The binder covers a largely helical surface of a TetR family transcriptional regulator from Klenkia soli. Leucine, valine, alanine and phenylalanine side chains make up much of this patch, and the adjoining loops carry several aspartates. The starting design is a minibinder of 64 residues in three helices.

Target sequence: MVHVPVVRADRIRNRGAIVAAARELLGDPGSELTMDGIAVRAGVAVGTLYRHFPTKTDLVQAVLAETVTELADLAEAARDRVRDGADPWQQLVDFFVTIAQGPSASRTVAEAARALGVADDDTGPVDPAADRAVRALAETLAASRDAGLVRPDVDLADLFLVMVQAPDRHRPAERDRYMQLVAQGLRLGR

Starting binder sequence: MSQEIAQKITELFLEFKKYAKEGNKEKAQEIYKEMMEILKEEAKENPSAGFLMQMLSILKKAYM

In silico complex, binder last:
């Protein structure tokens, strides 16, 4: 019976549509995040939404997990470019510049975190996307060190602090210059 | 983001690293939560705080 694969594909598509709809509404400052509104935006019955996400908290947590997954995908893409011969320091810098320039993603994360409070529950499963991101960024940084491209004492925490002090994304020329100067200052050789 | 908030986050993050390195996971977790609350409040008027929250969650995994 071939019917089962089609049903599974529809279920995956529905879950994706629900999360995407919630994400759009979270990123829209004029929208109220309600389960009914999400179901309408996703094009699914409310019952279908509740089967996927029994509570609004469950859905907002899925939105947060999706944003961490996107960061992990970007980090792994940078790692993969390094494995293909790209400059590992430049890939790491580009990763941080890229995530800083995602305004709708940034708003969505901020609104989702605000709706849930700090999601720091260690009683749940380990978040595999965060693990993926950490490993990919650590590999890219290690490649930078191994190639002699960056001071050996630079770690990912230092790059976080650089981003904390970066100019506002609404001043892109100043932000770009800041990132160039910091990246050049940390770089060895060339 | 205001210079005062950026300085506070920087100070807290350095404390977070210290306690995480010392193996004091409870204190490191408390500081992580404080940083996230500050960034969450900042995000109401500065969406850039959202990417810092994402980065911080990833770094928490690296240190804890």
């Amino acid at each position: 019976m071939v019917h089962v694969p089609v049903v599974r594909a529809d279920r995956i598509r529905n879950r994706g549509a629900i999360v995407a709809a919630a994400r759009e509404l979270l990123g829209d400052p004029g929208s109220e995040l309600t389960m009914d509104g999400i179901a309408v935006r996703a094009g699914v019955a409310v019952g279908t939404l509740y089967r996927h996400f029994p509570t609004k908290t469950d859905l907002v947590q899925a939105v947060l997990a999706e944003t961490v997954t996107e960061l992990a995908d970007l980090a792994e893409a940078a790692r993969d470019r390094v494995r293909d011969g790209a400059d590992p320091w430049q890939q790491l810098v580009d990763f941080f510049v890229t995530i800083a320039q995602g305004p709708s993603a940034s708003r969505t994360v901020a609104e989702a975190a605000r709706a849930l409070g700090v999601a720091d529950d260690d009683t749940g499963p380990v978040d595999p996307a965060a693990d993926r991101a950490v490993r990919a960024l650590a590999e890219t940084l290690a490649a930078s060190r191994d190639a002699g491209l960056v001071r050996p004492d630079v770690d990912l925490a230092d790059l976080f602090l650089v981003m904390v002090q970066a100019p506002d994304r609404h001043r892109p020329a100043e932000r770009d210059r800041y990132m160039q100067l910091v990246a050049q200052g940390l770089r060895l050789g060339r | 983001m205001s210079q005062e908030i950026a300085q506070k986050i920087t100070e807290l993050f350095l404390e977070f690293k210290k306690y995480a390195k010392e193996g004091n996971k409870e204190k490191a977790q408390e500081i992580y939560k404080e940083m996230m609350e500050i960034l969450k409040e900042e995000a109401k008027e500065n969406p850039s705080a959202g990417f810092l929250m994402q980065m911080l969650s990833i770094l928490k995994k690296a240190y804890m």

All structures and all changes in binding described here are computed, and none has been checked by experiment. Each trial mutates the parent sequence, meaning the best binder design so far, and is compared with it.

## Trial 1: F51G

Phe51, in the binder's third helix, rests against the target's Ala100 and Met163. With F51G, the design ranks better and becomes the parent sequence. The Gly51 backbone forms a hydrogen bond with target Ser106, although binder Ile9 loses contact with target Phe160. Removing the ring may let the helix approach more closely.

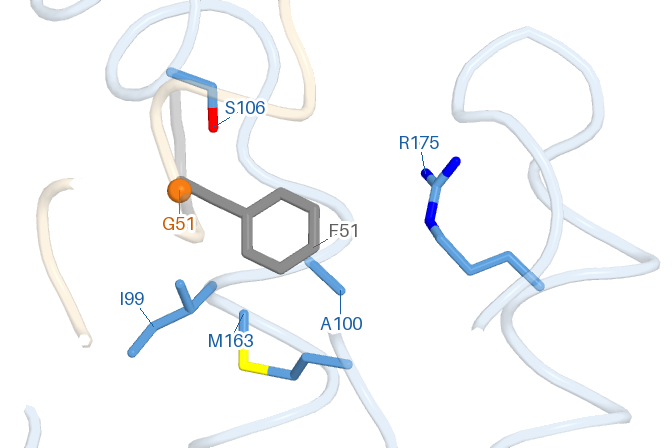
F51G near target Ala100, Ser106 and Met163, with the old side chain gray, the new residue orange and target residues blue. Each close-up shows one of several predicted models, with close polar atoms joined by dashes; the description keeps to bonds found in a majority of the models.

## Trial 2: S48E

S48E puts an acid in place of binder Ser48, which only grazes target Ser106 and Arg169. Predicted affinity is about the same, and the parent sequence stays. Glu48 lies near the like charge of target Asp168, a repulsion that surrounding water may soften.

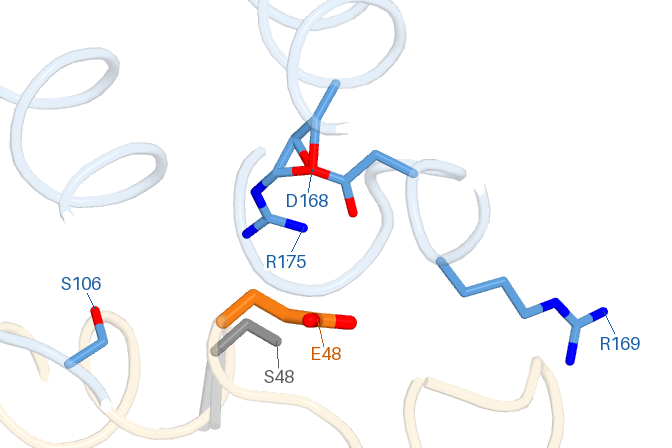
S48E with target Ser106, Asp168 and Arg169.

## Trial 3: Y63L

Binder Tyr63 makes a hydrogen bond to target Asp155, which the leucine of Y63L cannot supply. The ranking hardly moves, so the mutation is not kept. Leu63 finds no lasting contact, suggesting that this bond at the helix end adds little.

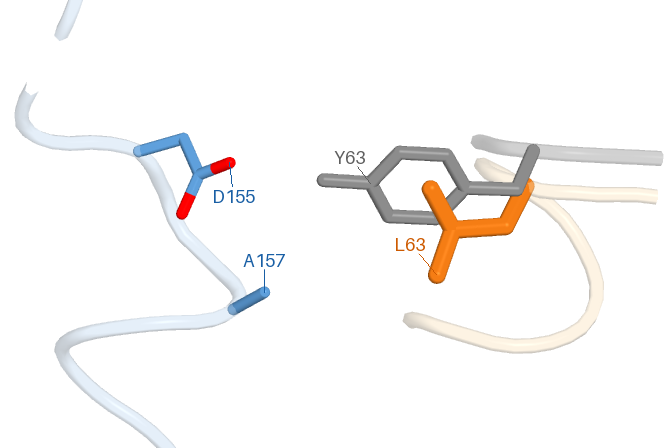
Y63L with target Asp155 and Ala157.

## Trial 4: F13I+I58E+L59F

Binder Phe13 touches the target's Ala157, Phe160 and Leu161, binder Ile58 meets target Leu71 and Ala133, and binder Leu59 meets target Phe160. F13I+I58E+L59F ranks far worse and is dropped. The model cannot place this variant reliably. Forcing a glutamate into a nonpolar site is a plausible cause, but the three effects cannot be separated.

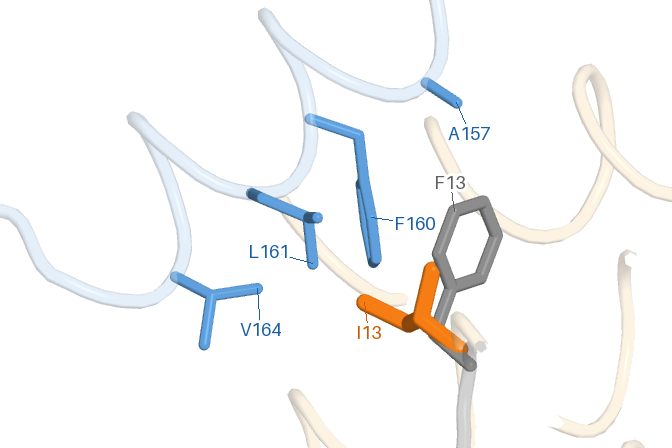
F13I overlaid on the parent's pose, with target Ala157, Phe160 and Leu161.

## Trial 5: F13I+A62L

F13I+A62L removes the same first-helix ring and enlarges binder Ala62, which touches target Val134. The pair is inferior by the score and is discarded. Ile13 retains target Phe160 and Leu161 but loses Ala157, which binder Leu59 now reaches. Leu62 touches target Val134 and Leu156. Poorer coverage at position 13 or crowding at 62 could outweigh the added contacts.

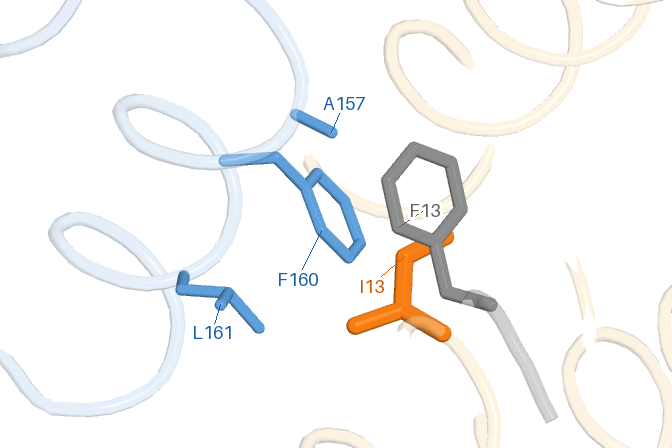
F13I with target Ala157, Phe160 and Leu161.

## Trial 6: Q29M+K33E

Q29M+K33E changes Gln29 and Lys33 in the binder's second helix, neither in steady contact with the target. Predicted affinity is lower, and the parent sequence stands. The new residues make no steady contact either, so contacts do not explain the result. The charge reversal might act at a distance on the target's acidic loop.

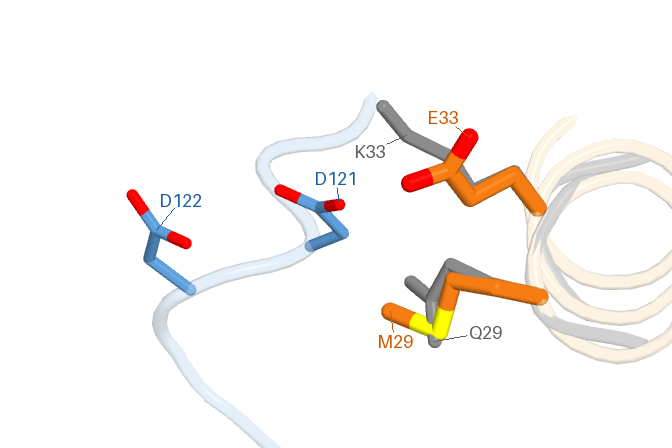
Q29M+K33E with target Asp121 and Asp122.

## Trial 7: P47V

P47V replaces Pro47, which opens the binder's third helix and leans on target Arg107. By the model, the variant is about as likely to bind, and it is not adopted. Val47 keeps that contact and adds target Arg169, apparently to little benefit.

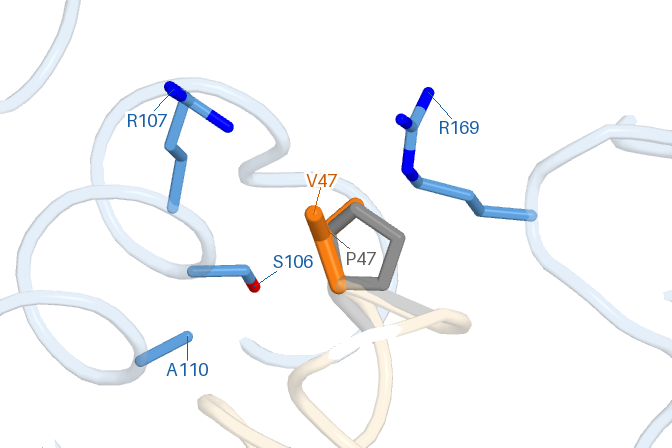
P47V with target Arg107 and Arg169.

## Trial 8: S48M+K61R

S48M+K61R alters the binder's lightly engaged Ser48 and its Lys61, which lies along target Val126, Ala130 and Val134 and forms a salt bridge with Asp131. The variant ranks worse and is set aside. Met48 reaches target Ala100, Asp168 and Arg175, and Arg61 preserves the salt bridge, but binder Met55 loses target Met163. The larger side chains may disturb how the helix sits.

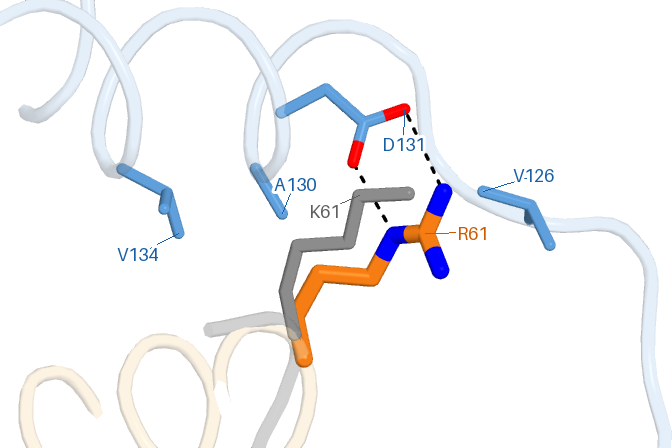
K61R with target Val126, Ala130, Asp131 and Val134.

## Trial 9: E37M+L52Y

Binder Glu37 skims target Val118 and Ala119, while binder Leu52 nestles among target Phe160, Met163 and Val164. E37M+L52Y comes out about level by the score, leaving the parent sequence in place. Met37 has no regular partner, and Tyr52 holds target Met163 and Val164 without Phe160. Position 52 seems to have room for a ring.

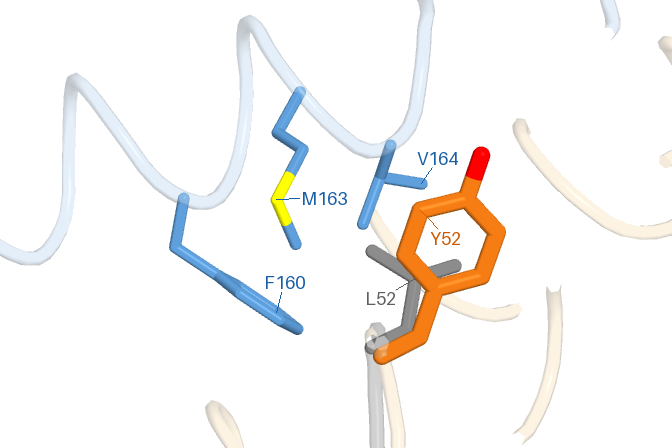
L52Y with target Phe160, Met163 and Val164.

## Trial 10: F13W+K40L+G50Q

F13W+K40L+G50Q changes all three binder helices. Phe13 sits against the target helix bearing Phe160, Lys40 touches target Ala113, and Gly50 brushes target Ser106, Val109 and Ala110. Predicted affinity is far lower, and the set is rejected. No dependable complex emerges. Extra bulk at position 13 or 50 could obstruct the fit, though neither is tested alone.

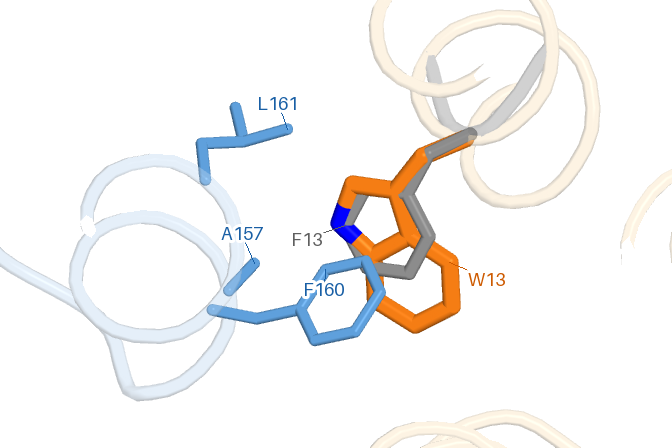
F13W overlaid on the parent's pose, with target Ala157, Phe160 and Leu161.

## Trial 11: E37D+A43L+L52R

E37D+A43L+L52R replaces the binder's peripheral Glu37, its Ala43 beside target Ala110, and its Leu52 beside target Phe160, Met163 and Val164. The variant ranks about the same and is not carried forward.

Arg52 stays against target Met163 and Val164 and hydrogen bonds to the backbone of Met163 and Ala166. Leu43 meets target Arg107, while Asp37 has no steady partner. The bond to target Ser106 shifts from binder Gly51 to Gly50, and binder Met1 and Lys40 lose contacts. Arginine's hydrocarbon stem may stand in for leucine, with gains and losses roughly cancelling.

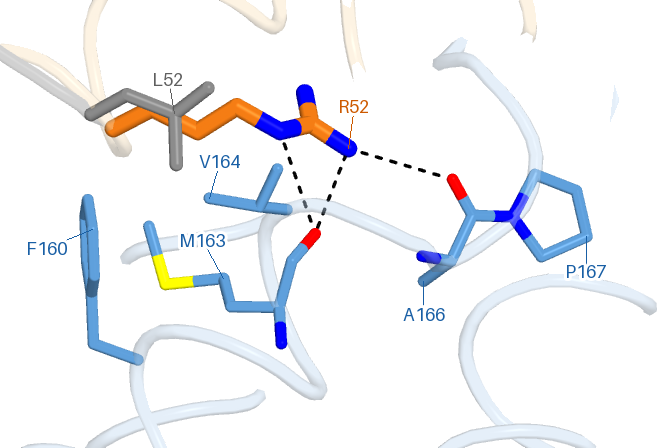
L52R with target Met163, Val164 and Ala166.

## Trial 12: F13Y+L14I+K61P

F13Y+L14I+K61P changes binder Phe13 next to target Phe160, binder Leu14 at the fringe of target Leu161, and binder Lys61, the partner of target Asp131. By the model, this variant is far less likely to bind, and it is dropped.

Tyr13 keeps the ring's contacts and binder Ile9 regains target Phe160, but Ile14 makes no steady contact. Pro61 touches only target Val126, while binder Met55 loses target Met163 and binder Tyr63 loses its hydrogen bond. Proline lacks the backbone hydrogen that a helix needs, so distortion of the third helix is a likely contributor.

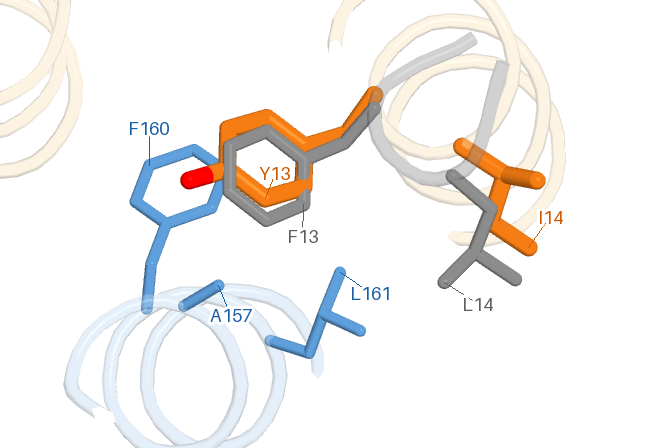
F13Y+L14I with target Ala157, Phe160 and Leu161.

## Trial 13: K33R+K44E+L56E

In the binder, Lys33 has no steady partner, Lys44 just reaches target Arg114, and Leu56 presses against target Phe160. K33R+K44E+L56E is far inferior by the score and is discarded. Its binding position is too uncertain for contacts to be read. A charge beside the phenylalanine ring is probably costly, and added negative charge may also repel the target's aspartates.

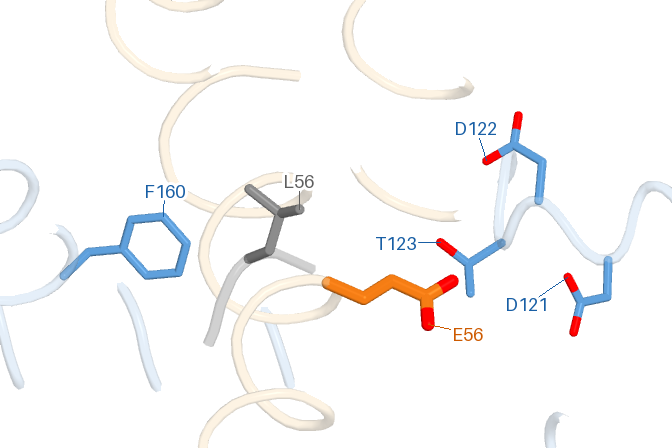
L56E overlaid on the parent's pose, with target Asp121, Asp122 and Phe160.

## Trial 14: M55F+I58V+L59K

M55F+I58V+L59K alters one face of the binder's third helix. Met55 contacts target Phe96, Phe160 and Met163, Ile58 contacts target Leu71 and Ala133, and Leu59 contacts target Phe160. The variant ranks far worse, so the parent sequence remains. The model finds no convincing arrangement. Burying a lysine is one likely problem, and the size changes at 55 and 58 may add to it.

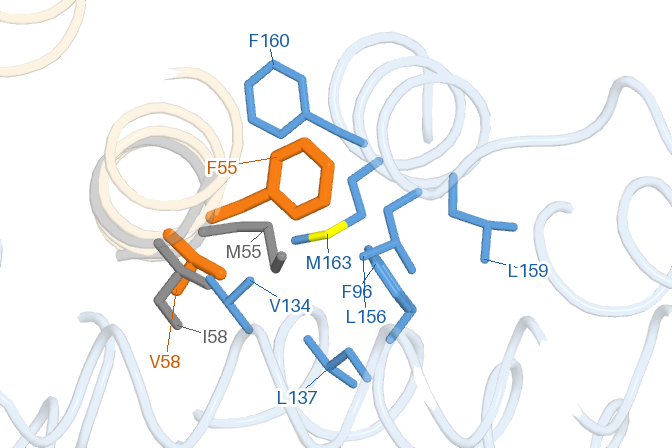
M55F+I58V overlaid on the parent's pose, with target Phe96, Val134, Phe160 and Met163.

## Trial 15: K17F+I58V+Y63F

Binder Lys17 touches target Ala157, binder Ile58 spans target Leu71 and Ala133, and binder Tyr63 bonds to target Asp155. With K17F+I58V+Y63F, predicted affinity is much lower, and none of the mutations is kept. Both new phenylalanines touch target Ala157, but Val58 scarcely reaches its neighbours, and binder Gly51 loses its bond to target Ser106. Since Y63L was tolerated, an underfilled site at 58 or the lost charge at 17 seems a likelier cause than the missing hydroxyl.

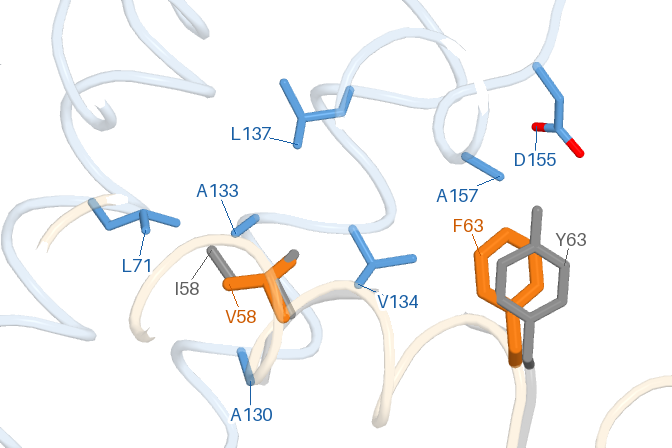
I58V+Y63F with target Leu71, Ala133, Asp155 and Ala157.

## Trial 16: N46Y+Q54L

Asn46, in a binder loop, lightly touches target Asp168, while binder Gln54 lies against target Leu71 and Val109. N46Y+Q54L is superior by the score and becomes the parent sequence. Both positions keep their partners, and binder Ala43 loses target Ala110. Leucine probably suits those nonpolar neighbours better than an amide that must shed water, though a contribution from Tyr46 cannot be excluded.

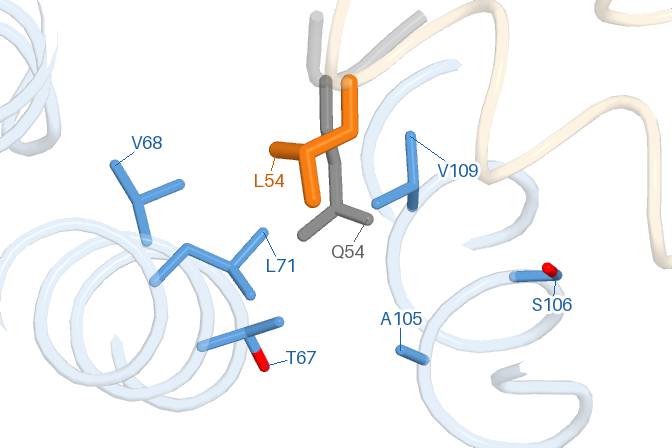
Q54L with target Thr67, Leu71 and Val109.

## Trial 17: Q7N+M55L+S57I

Binder Gln7 grazes target Gln165, binder Met55 now contacts target Phe96, Ile99, Phe160 and Met163, and binder Ser57 has no steady partner. Predicted affinity is higher with Q7N+M55L+S57I, and all three mutations pass into the parent sequence.

Asn7 hydrogen bonds to target Gln165, as do binder Gln3 and the Ala6 backbone. Leu55 keeps all the old partners except Met163, Ile57 gains target Leu116, and binder Leu14 settles against target Leu161. Binder Met1 and Ser48 lose bonds to target Asp168, and binder Glu37 leaves target Val118. Both the polar network and the wider nonpolar face may help.

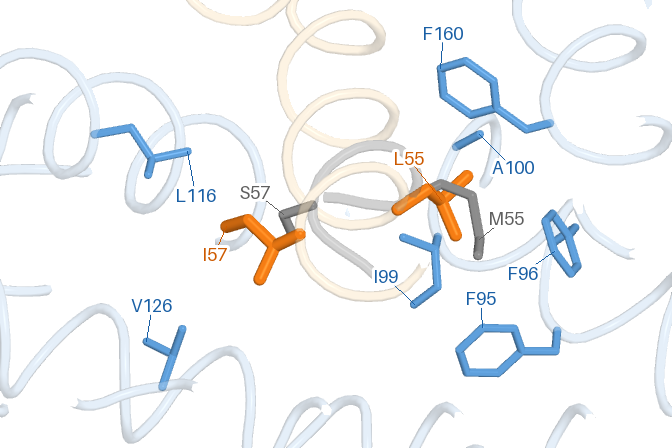
M55L+S57I with target Phe96, Ile99, Leu116 and Phe160.

## Trial 18: F13A+Y46Q+L52F

F13A+Y46Q+L52F replaces binder Phe13 and Leu52, both against the target helix bearing Phe160, and binder Tyr46, which skirts target Asp168 and His170. The ranking is essentially unchanged, and the parent sequence is retained.

Ala13 touches only target Phe160, Gln46 has no steady contact, and Phe52 adds target Ala100 to leucine's partners. Elsewhere in the binder, Lys17, Lys40 and Pro47 gain contacts while Met1, Lys33 and Ile57 lose them. The larger residue at 52 may offset the smaller one at 13.

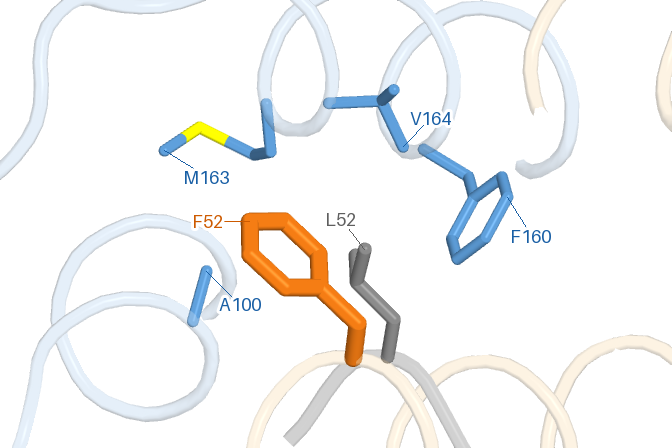
L52F with target Ala100, Phe160, Met163 and Val164.

## The resulting design

The best design is that of trial 17. It carries Q7N+N46Y+F51G+Q54L+M55L+S57I, ranks far better than the start, and has a confidently predicted interface.

Final binder sequence: MSQEIANKITELFLEFKKYAKEGNKEKAQEIYKEMMEILKEEAKEYPSAGGLMLLLIILKKAYM

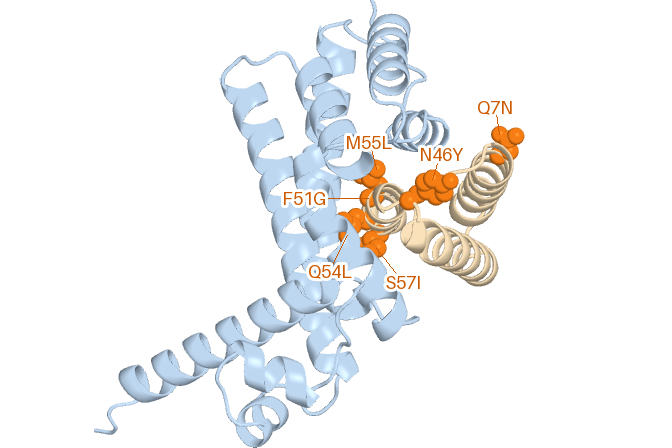
The whole final complex, with the target pale blue, the binder pale orange and side chains that differ from the start as orange spheres.

The predictions favor an aliphatic face on the binder's third helix. Its Leu52, Leu55, Leu56 and Leu59 gather around target Phe160, its Leu54 and Ile58 cover target Leu71, and its Ile57 reaches target Leu116. Glycine is preferred to phenylalanine at binder position 51, the only gain traced to a single mutation.

On the binder's first helix, the favored design places Ile9 and Phe13 against target Phe160 and offers the polar Gln3, Asn7 and Thr10 to target Gln165. Most variants that change Phe13 rank worse, but all carry other mutations, and alanine is tolerated there alongside Y46Q+L52F. Binder positions 47, 48 and 63 each accept a substitution, and position 52 accepts aromatic residues or arginine in the combinations tried.

The changes to avoid are inferred from combined mutations. The predictions disfavor charges at binder positions 56, 58 and 59, a shorter side chain at 58, proline at 61, and possibly the exchange of lysine for glutamate on the second helix.